# Shaping a nanobody against a Cetobacterium phosphatase domain

A phenylalanine sits in a loop of the target, a phosphotyrosine protein phosphatase I domain-containing protein from Cetobacterium. That largely nonpolar loop leads into a strand bearing a glutamate, and the starting nanobody is modelled against both.

Target sequence: MKTIAFVCRGNSFKSIICERFAKELTNDFIIVSAGTNPAEKVNDDGAKIMKAKSLSMSNYKPHSLDELPQNIDYLVKMGCAVECPFVPAKETIDFDMDKYPANTFEEKELIVNLLEKKVKEFIKSITK

Starting nanobody: QVQLQESGGGSVQAGGSLTLSCAASGYTFSIVAMGWFRQAPGKENEGVAAITIEDGRATYADSVKGRFTISRDNAKDTVYLRMNSLKPEDTAIYYCASLVPIDGTGRMRQYWGQGTQVTVSS

This is the structural model for those sequences.
């Protein structure tokens, strides 16, 4: 069973929400997420947005990169594809999400909707 | 195919310095970034440093900032990791890695070297 890892800085918003979406879309992969500087908890606005989509974040918490499994098939980064320290993986893709502002609730809603689209496209691209 | 050859590993005392090098060969034209990760005994892999090939932008893990410097020599398809102020916790196998685009979708394949041992004694 192949492993997908979603990575950002805090693992409180972008990457952890990607994990939640990916787990909703498939049971065919080991799906994890982590951050380079993990926060203490899931972003409150992110959790609220996901709850409105009936996708609870209550069992999710941020993790550090050193908690990732050793064998990663697909590493998905939120915006530091070539500038972050390497995480060993067979393949890497950058969703390029750090360019979007996340200061307001409405800005976070737009990001979450875009993450859902990108995760759907990504899962489809790696599923036969 | 991209092939990576690390060199420069060895043993030093705490506070010492080493410089690792990683020479790329084969289909090197398509490499967009190179870098280093390390694996200490009994621990998970840790990314150490990376540099973009075209514009030379470098990044570092927090554990090595201010002590390690990554640099490149594009004419030789080689990157270097200068490691100063070494500590026993820097003891690990250091692997060179490179990123090569698979296609036009932004997916990239990683290629790794065989690793070079760095041992720092107290």
């Amino acid at each position: 069973m192949k492993t997908i890892a979603f990575v950002c800085r805090g693992n409180s918003f972008k990457s952890i929400i990607c994990e939640r979406f990916a787990k909703e879309l498939t049971n065919d992969f080991i799906i994890v997420s982590a951050g380079t500087n993990p926060a203490e908890k899931v972003n409150d606005d992110g959790a609220k947005i996901m709850k409105a989509k009936s996708l609870s974040m209550s069992n999710y918490k941020p993790h550090s990169l050193d908690e990732l499994p050793q064998n990663i098939d697909y590493l998905v980064k939120m915006g530091c594809a070539v500038e972050c320290p390497f995480v060993p993986a067979k393949e890497t893709i950058d969703f390029d999400m750090d360019k979007y502002p996340a200061n307001t609730f409405e800005e976070k809603e737009l990001i979450v909707n875009l993450l859902e689209k990108k995760v759907k496209e990504f899962i489809k691209s790696i599923t036969k | 195919q991209v092939q990576l050859q690390e060199s420069g590993g060895g043993s030093v005392q705490a506070g010492g310095s080493l410089t690792l090098s990683c020479a790329a060969s084969g289909y090197t034209f398509s490499i967009v970034a190179m870098g280093w990760f390390r694996q200490a005994p009994g621990k998970e892999n840790e990314g150490v440093a990376a540099i973009t090939i075209e514009d030379g932008r470098a990044t570092y893990a927090d554990s090595v900032k201010g002590r390690f410097t990554i640099s490149r020599d594009n004419a030789k398809d080689t990157v270097y990791l200068r490691m100063n102020s070494l500590k026993p916790e820097d003891t690990a196998i250091y692997y060179c890695a490179s990123l090569v685009p698979i296609d036009g979708t932004g997916r990239m394949r990683q290629y790794w070297g065989q690793g070079t041992q760095v041992t720092v004694s107290s």

Residues are numbered sequentially along each chain, not by an antibody scheme. Every substitution is in the binder, and each design is compared with its parent, the best design so far. All structures and binding outcomes here are computed estimates, and none has been measured.

1. What does L99F+G106I do in the binder's CDR3 loop? Prediction: binding is weaker, so the parent stays. In the parent, Leu99 rests against target Phe86, while Gly106 grazes the target strand from Thr92 to Asp94. The variant cannot be placed reliably. Added bulk may crowd the interface, but either substitution could be responsible.

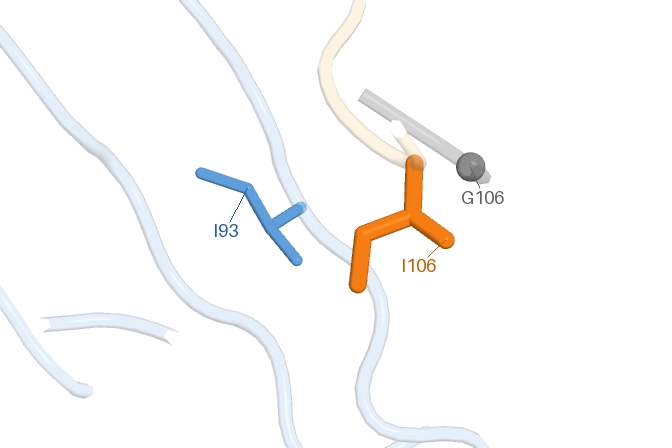
G106I is shown near target Ile93, with the old side chain in gray, the new in orange and the target in blue. Dashes in these pictures mark polar contacts in a single prediction; the text counts only contacts that most of the models share.

2. How does M108E fare in the same loop? Prediction: binding is about the same, and the substitution is set aside. Methionine and glutamate both make a backbone-to-backbone hydrogen bond with target Thr92. That bond uses neither side chain, which probably explains the tolerance.

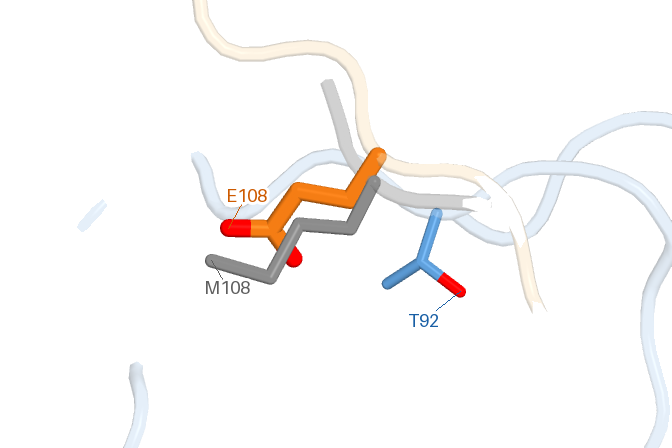
M108E is shown with target Thr92.

3. What follows from R57K in CDR2? Prediction: binding is essentially unchanged, and the parent stays. Neither positively charged side chain holds a lasting contact with the target. Elsewhere, binder Lys65 gains a salt bridge to target Glu83, without evident benefit.

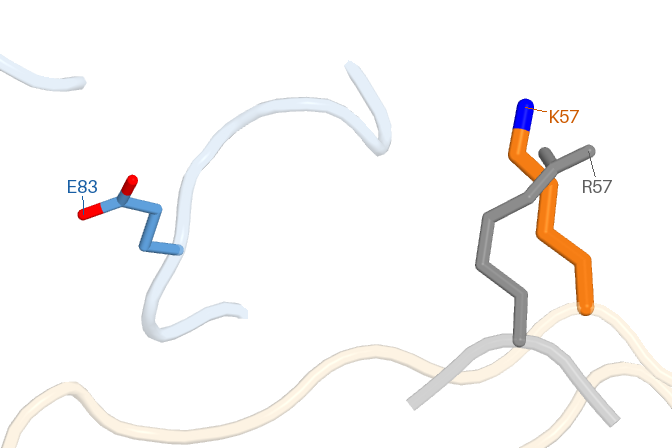
R57K is shown with target Glu83.

4. What happens with V32T+A33M+M108E? Prediction: binding is stronger, and this design becomes the parent. In CDR1, Ala33 only brushes target Phe86, whereas Met33 lies against both that ring and target Ala81. Binder position 32 stays out of contact, and position 108 keeps its backbone bond. Binder Arg57 also gains packing against target Val82, as does binder Gln110 against Phe86. Methionine's longer nonpolar reach is a plausible cause, although A33M is not tested alone.

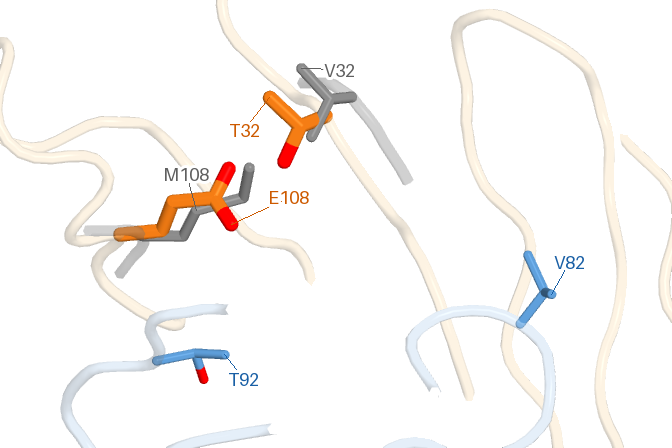
M108E and V32T are shown with target Val82 and Thr92.

5. Where does T59H+I102F+R109N lead? Prediction: binding is far weaker, and the parent is kept. In the parent, Thr59 nestles against target Val82, Glu83 and Cys84 and hydrogen-bonds to their backbone. Binder Ile102 leans on target Glu91, while binder Arg109 only skims that residue and neighbouring Lys90. No dependable binding arrangement emerges for the variant, and the loss cannot be assigned to one substitution.

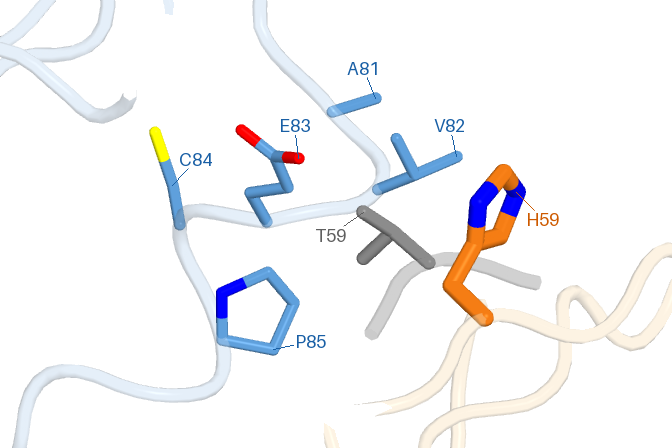
T59H is shown with the target stretch from Ala81 to Pro85.

6. What is the effect of R57Y+R107I? Prediction: much weaker binding, so neither is retained. The parent's Arg57 touches target Val82, and its Arg107 forms a salt bridge with target Glu91 while lying against Ile93. The variant has no reliable placement. Isoleucine cannot supply that charge pairing, which may matter, though the new tyrosine could also contribute.

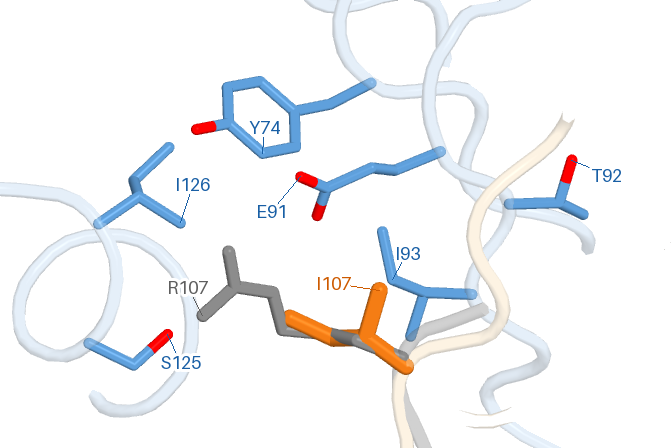
R107I is shown with target residues including Tyr74, Glu91 and Ile93.

7. What does L99W do on its own? Prediction: binding is comparable, and leucine stays. Leu99 contacts target Phe86, whereas Trp99 merely grazes target Pro85 and Thr92. Binder Phe37 picks up Phe86 and Val87, but binder Met33 loses Phe86, binder Asn45 loses Pro88, and binder Thr59 loses its bond to the Cys84 backbone. The larger ring seems to redistribute contacts with no net gain.

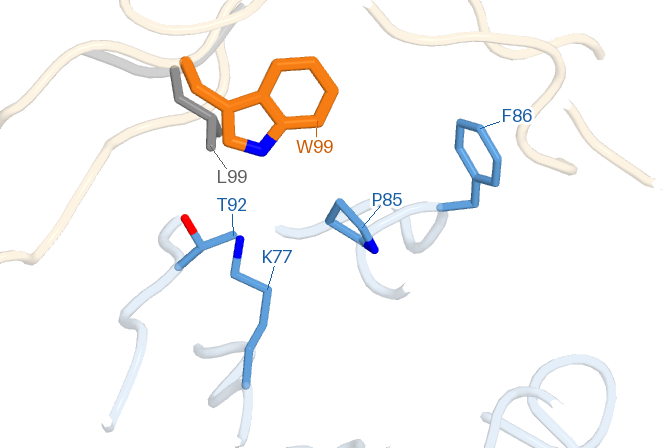
L99W is shown with target Lys77, Pro85, Phe86 and Thr92.

8. How does CDR2 respond to T59F? Prediction: binding is stronger, making this the new parent. Threonine's hydrogen bonds to the target backbone give way to a phenyl ring lying against target Glu83 and Cys84. Binder Arg57 no longer packs against Val82, nor binder Gln110 against Phe86. A broad nonpolar face may suit this loop better than hydrogen bonds, which must compete with water.

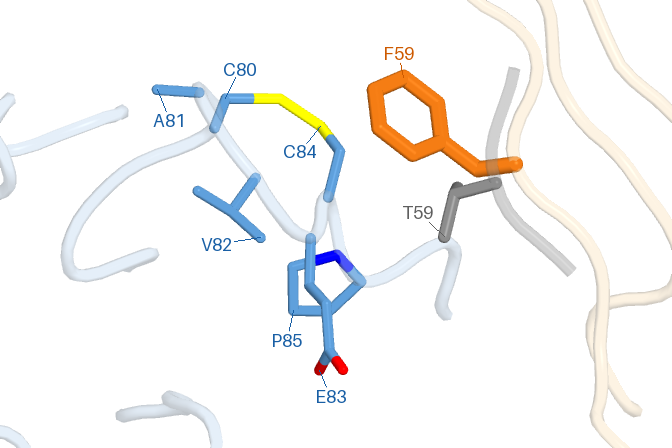
T59F is shown with the target loop from Cys80 to Pro85.

9. What comes of R57K+R109N? Prediction: binding is far weaker, and both arginines stay. In this parent, Arg57 hydrogen-bonds to the backbone of target Cys80 and Ala81, and Arg109 forms a salt bridge with target Glu91. Lys57 holds no lasting contact, and Asn109 only brushes Lys90 and Glu91. Binder Phe59 also trades target Glu83 for Ala81. Either substitution could matter: R57K is neutral in design 3, but there Arg57 has no steady contact to lose.

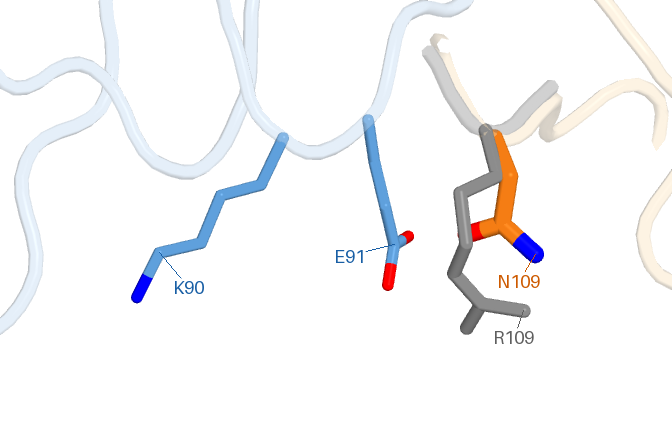
R109N is shown with target Lys90 and Glu91.

10. How does A50G+G106L+R107D compare? Prediction: much weaker binding, leaving the parent in place. The parent's Ala50 touches target Phe86, its Gly106 skims Thr92 and Ile93, and its Arg107 pairs with Glu91. The variant's position on the target is uncertain. Aspartate could repel Glu91, but losing alanine's methyl group or adding leucine's bulk might also hurt.

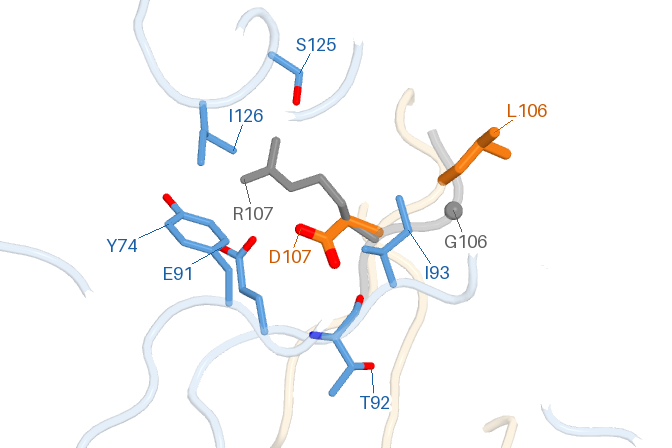
R107D and G106L are shown near target Glu91, Thr92 and Ile93, with the variant laid onto the parent's pose.

11. What about I102N+Q110L? Prediction: binding is far weaker, and the pair is dropped. In the parent, Ile102 rests on target Glu91. Binder Gln110 lies against target Pro88 and Ala89, hydrogen-bonds to the backbone of Val87 and Ala89, and pairs its own backbone with that of Lys90. The variant yields no trustworthy complex. Leucine's side chain cannot form hydrogen bonds, a likely cost that cannot be separated from the effect of I102N.

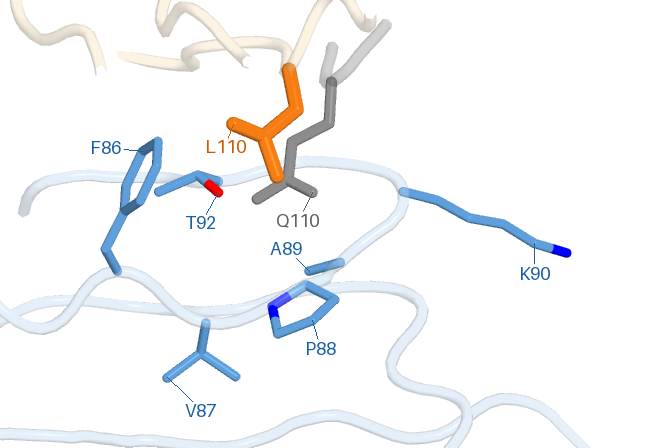
Q110L is shown with target Phe86 through Lys90, and Thr92.

12. What does R107Y+E108L bring? Prediction: binding is much weaker, so the parent stands. Its Arg107 engages target Glu91 and Ile93, and its Glu108 bonds to Thr92 through the backbone. The variant cannot be positioned with confidence. Since position 108 accepts both methionine and glutamate, suspicion falls on the lost arginine, though leucine is not tested separately.

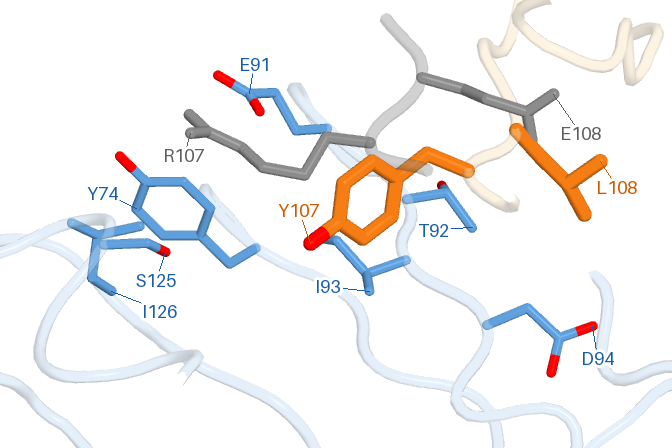
R107Y and E108L are shown with target residues including Tyr74, Glu91, Thr92 and Ile93.

13. How does T52I+D103G turn out? Prediction: binding is stronger, and both substitutions pass into the new parent. Neither position, in CDR2 and CDR3 respectively, holds a steady target contact before or after. Binder Arg107 gains packing against target Tyr74. An indirect effect on loop shape is possible, but the contacts do not settle the cause.

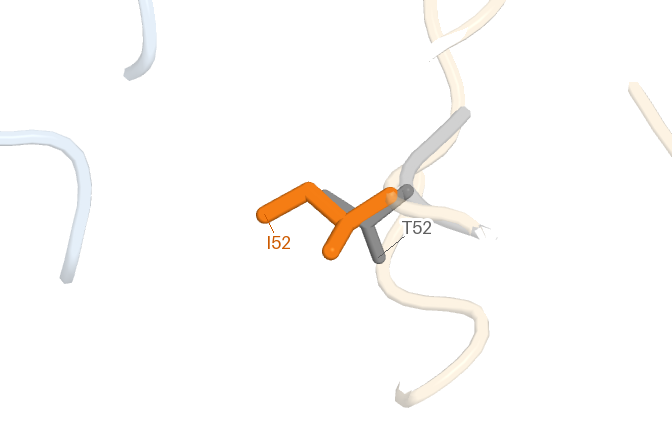
T52I is shown with no target residue close enough to draw.

14. What results from F59S+G106T? Prediction: far weaker binding, and the parent is retained. Phe59 lies against target Glu83 and Cys84, whereas Ser59 only grazes Ala81 and Val82. Binder position 106 remains marginal. Binder Met33, Phe37 and Arg57 lose contacts with target Cys84, Val87 and Cys80 respectively, although binder Gln110 gains a hydrogen bond to Thr92. The hold on the target loop appears to loosen.

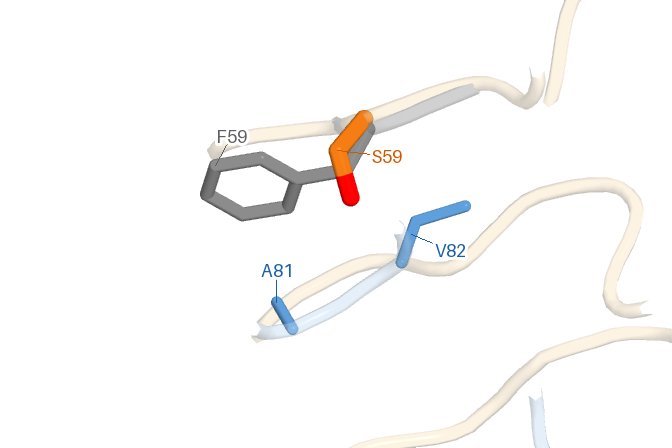
F59S is shown with target Ala81 and Val82, with the old binder laid onto the new pose.

15. What does F59S do alone? Prediction: binding is again far weaker, so phenylalanine stays. Ser59 hydrogen-bonds to the backbone of target Val82 and touches Val82 and Glu83, but lacks the ring's contact with Cys84. Binder Met33 also loses Cys84, and binder Phe37 loses Phe86 and Val87. New contacts from binder Ala97 and Leu99 to Phe86, and from binder Gln110 to Thr92, do not compensate. F59S is thus sufficient for a large predicted loss, probably because serine covers too little of the loop.

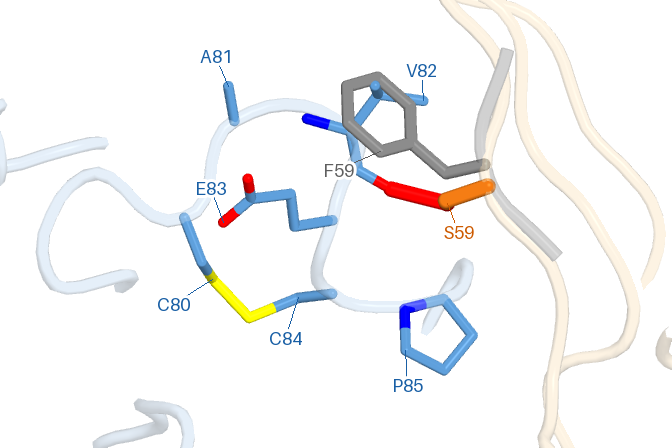
F59S is shown with the target loop from Cys80 to Pro85.

The best design overall is design 13, which carries V32T+A33M+T52I+T59F+D103G+M108E. Its predicted binding is far stronger than that of the starting nanobody, and its interface is modelled with confidence.

Final nanobody: QVQLQESGGGSVQAGGSLTLSCAASGYTFSITMMGWFRQAPGKENEGVAAIIIEDGRAFYADSVKGRFTISRDNAKDTVYLRMNSLKPEDTAIYYCASLVPIGGTGRERQYWGQGTQVTVSS

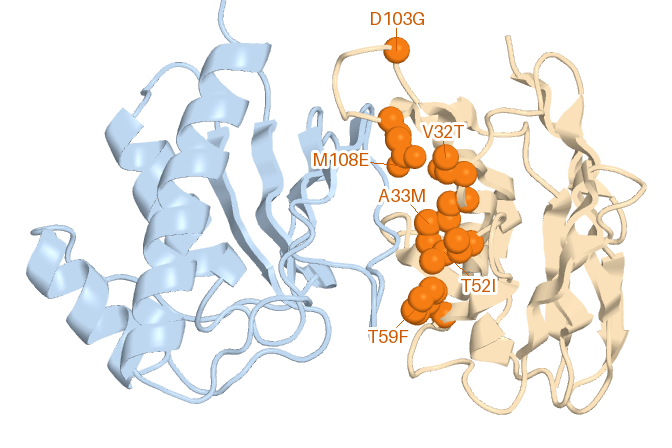
The final complex shows the target in pale blue and the binder in pale orange, with side chains that differ from the start as orange spheres.

Along the target loop, the predictions favor broad nonpolar cover. The clearest case is phenylalanine at binder position 59, against target Glu83 and Cys84, where it outperforms threonine and serine in single substitutions. Binder Met33, Phe37 and Ala50 gather around target Phe86, and binder Trp112 meets Pro88. The loop's backbone takes hydrogen bonds from binder Arg57 and Gln110, which suggests keeping long polar side chains there.

Along the target strand, the predictions favor arginines at binder positions 107 and 109 to pair with target Glu91, with nonpolar Ile102 alongside them. Arg107 also reaches target Tyr74, Ile93 and Ser125. Binder position 108 bonds through its backbone and accepts methionine or glutamate.

The predictions argue most directly against a small polar residue at binder position 59. They also discourage replacing the contacting arginines or Gln110, or enlarging the binder's Gly106, although those warnings rest on combined substitutions.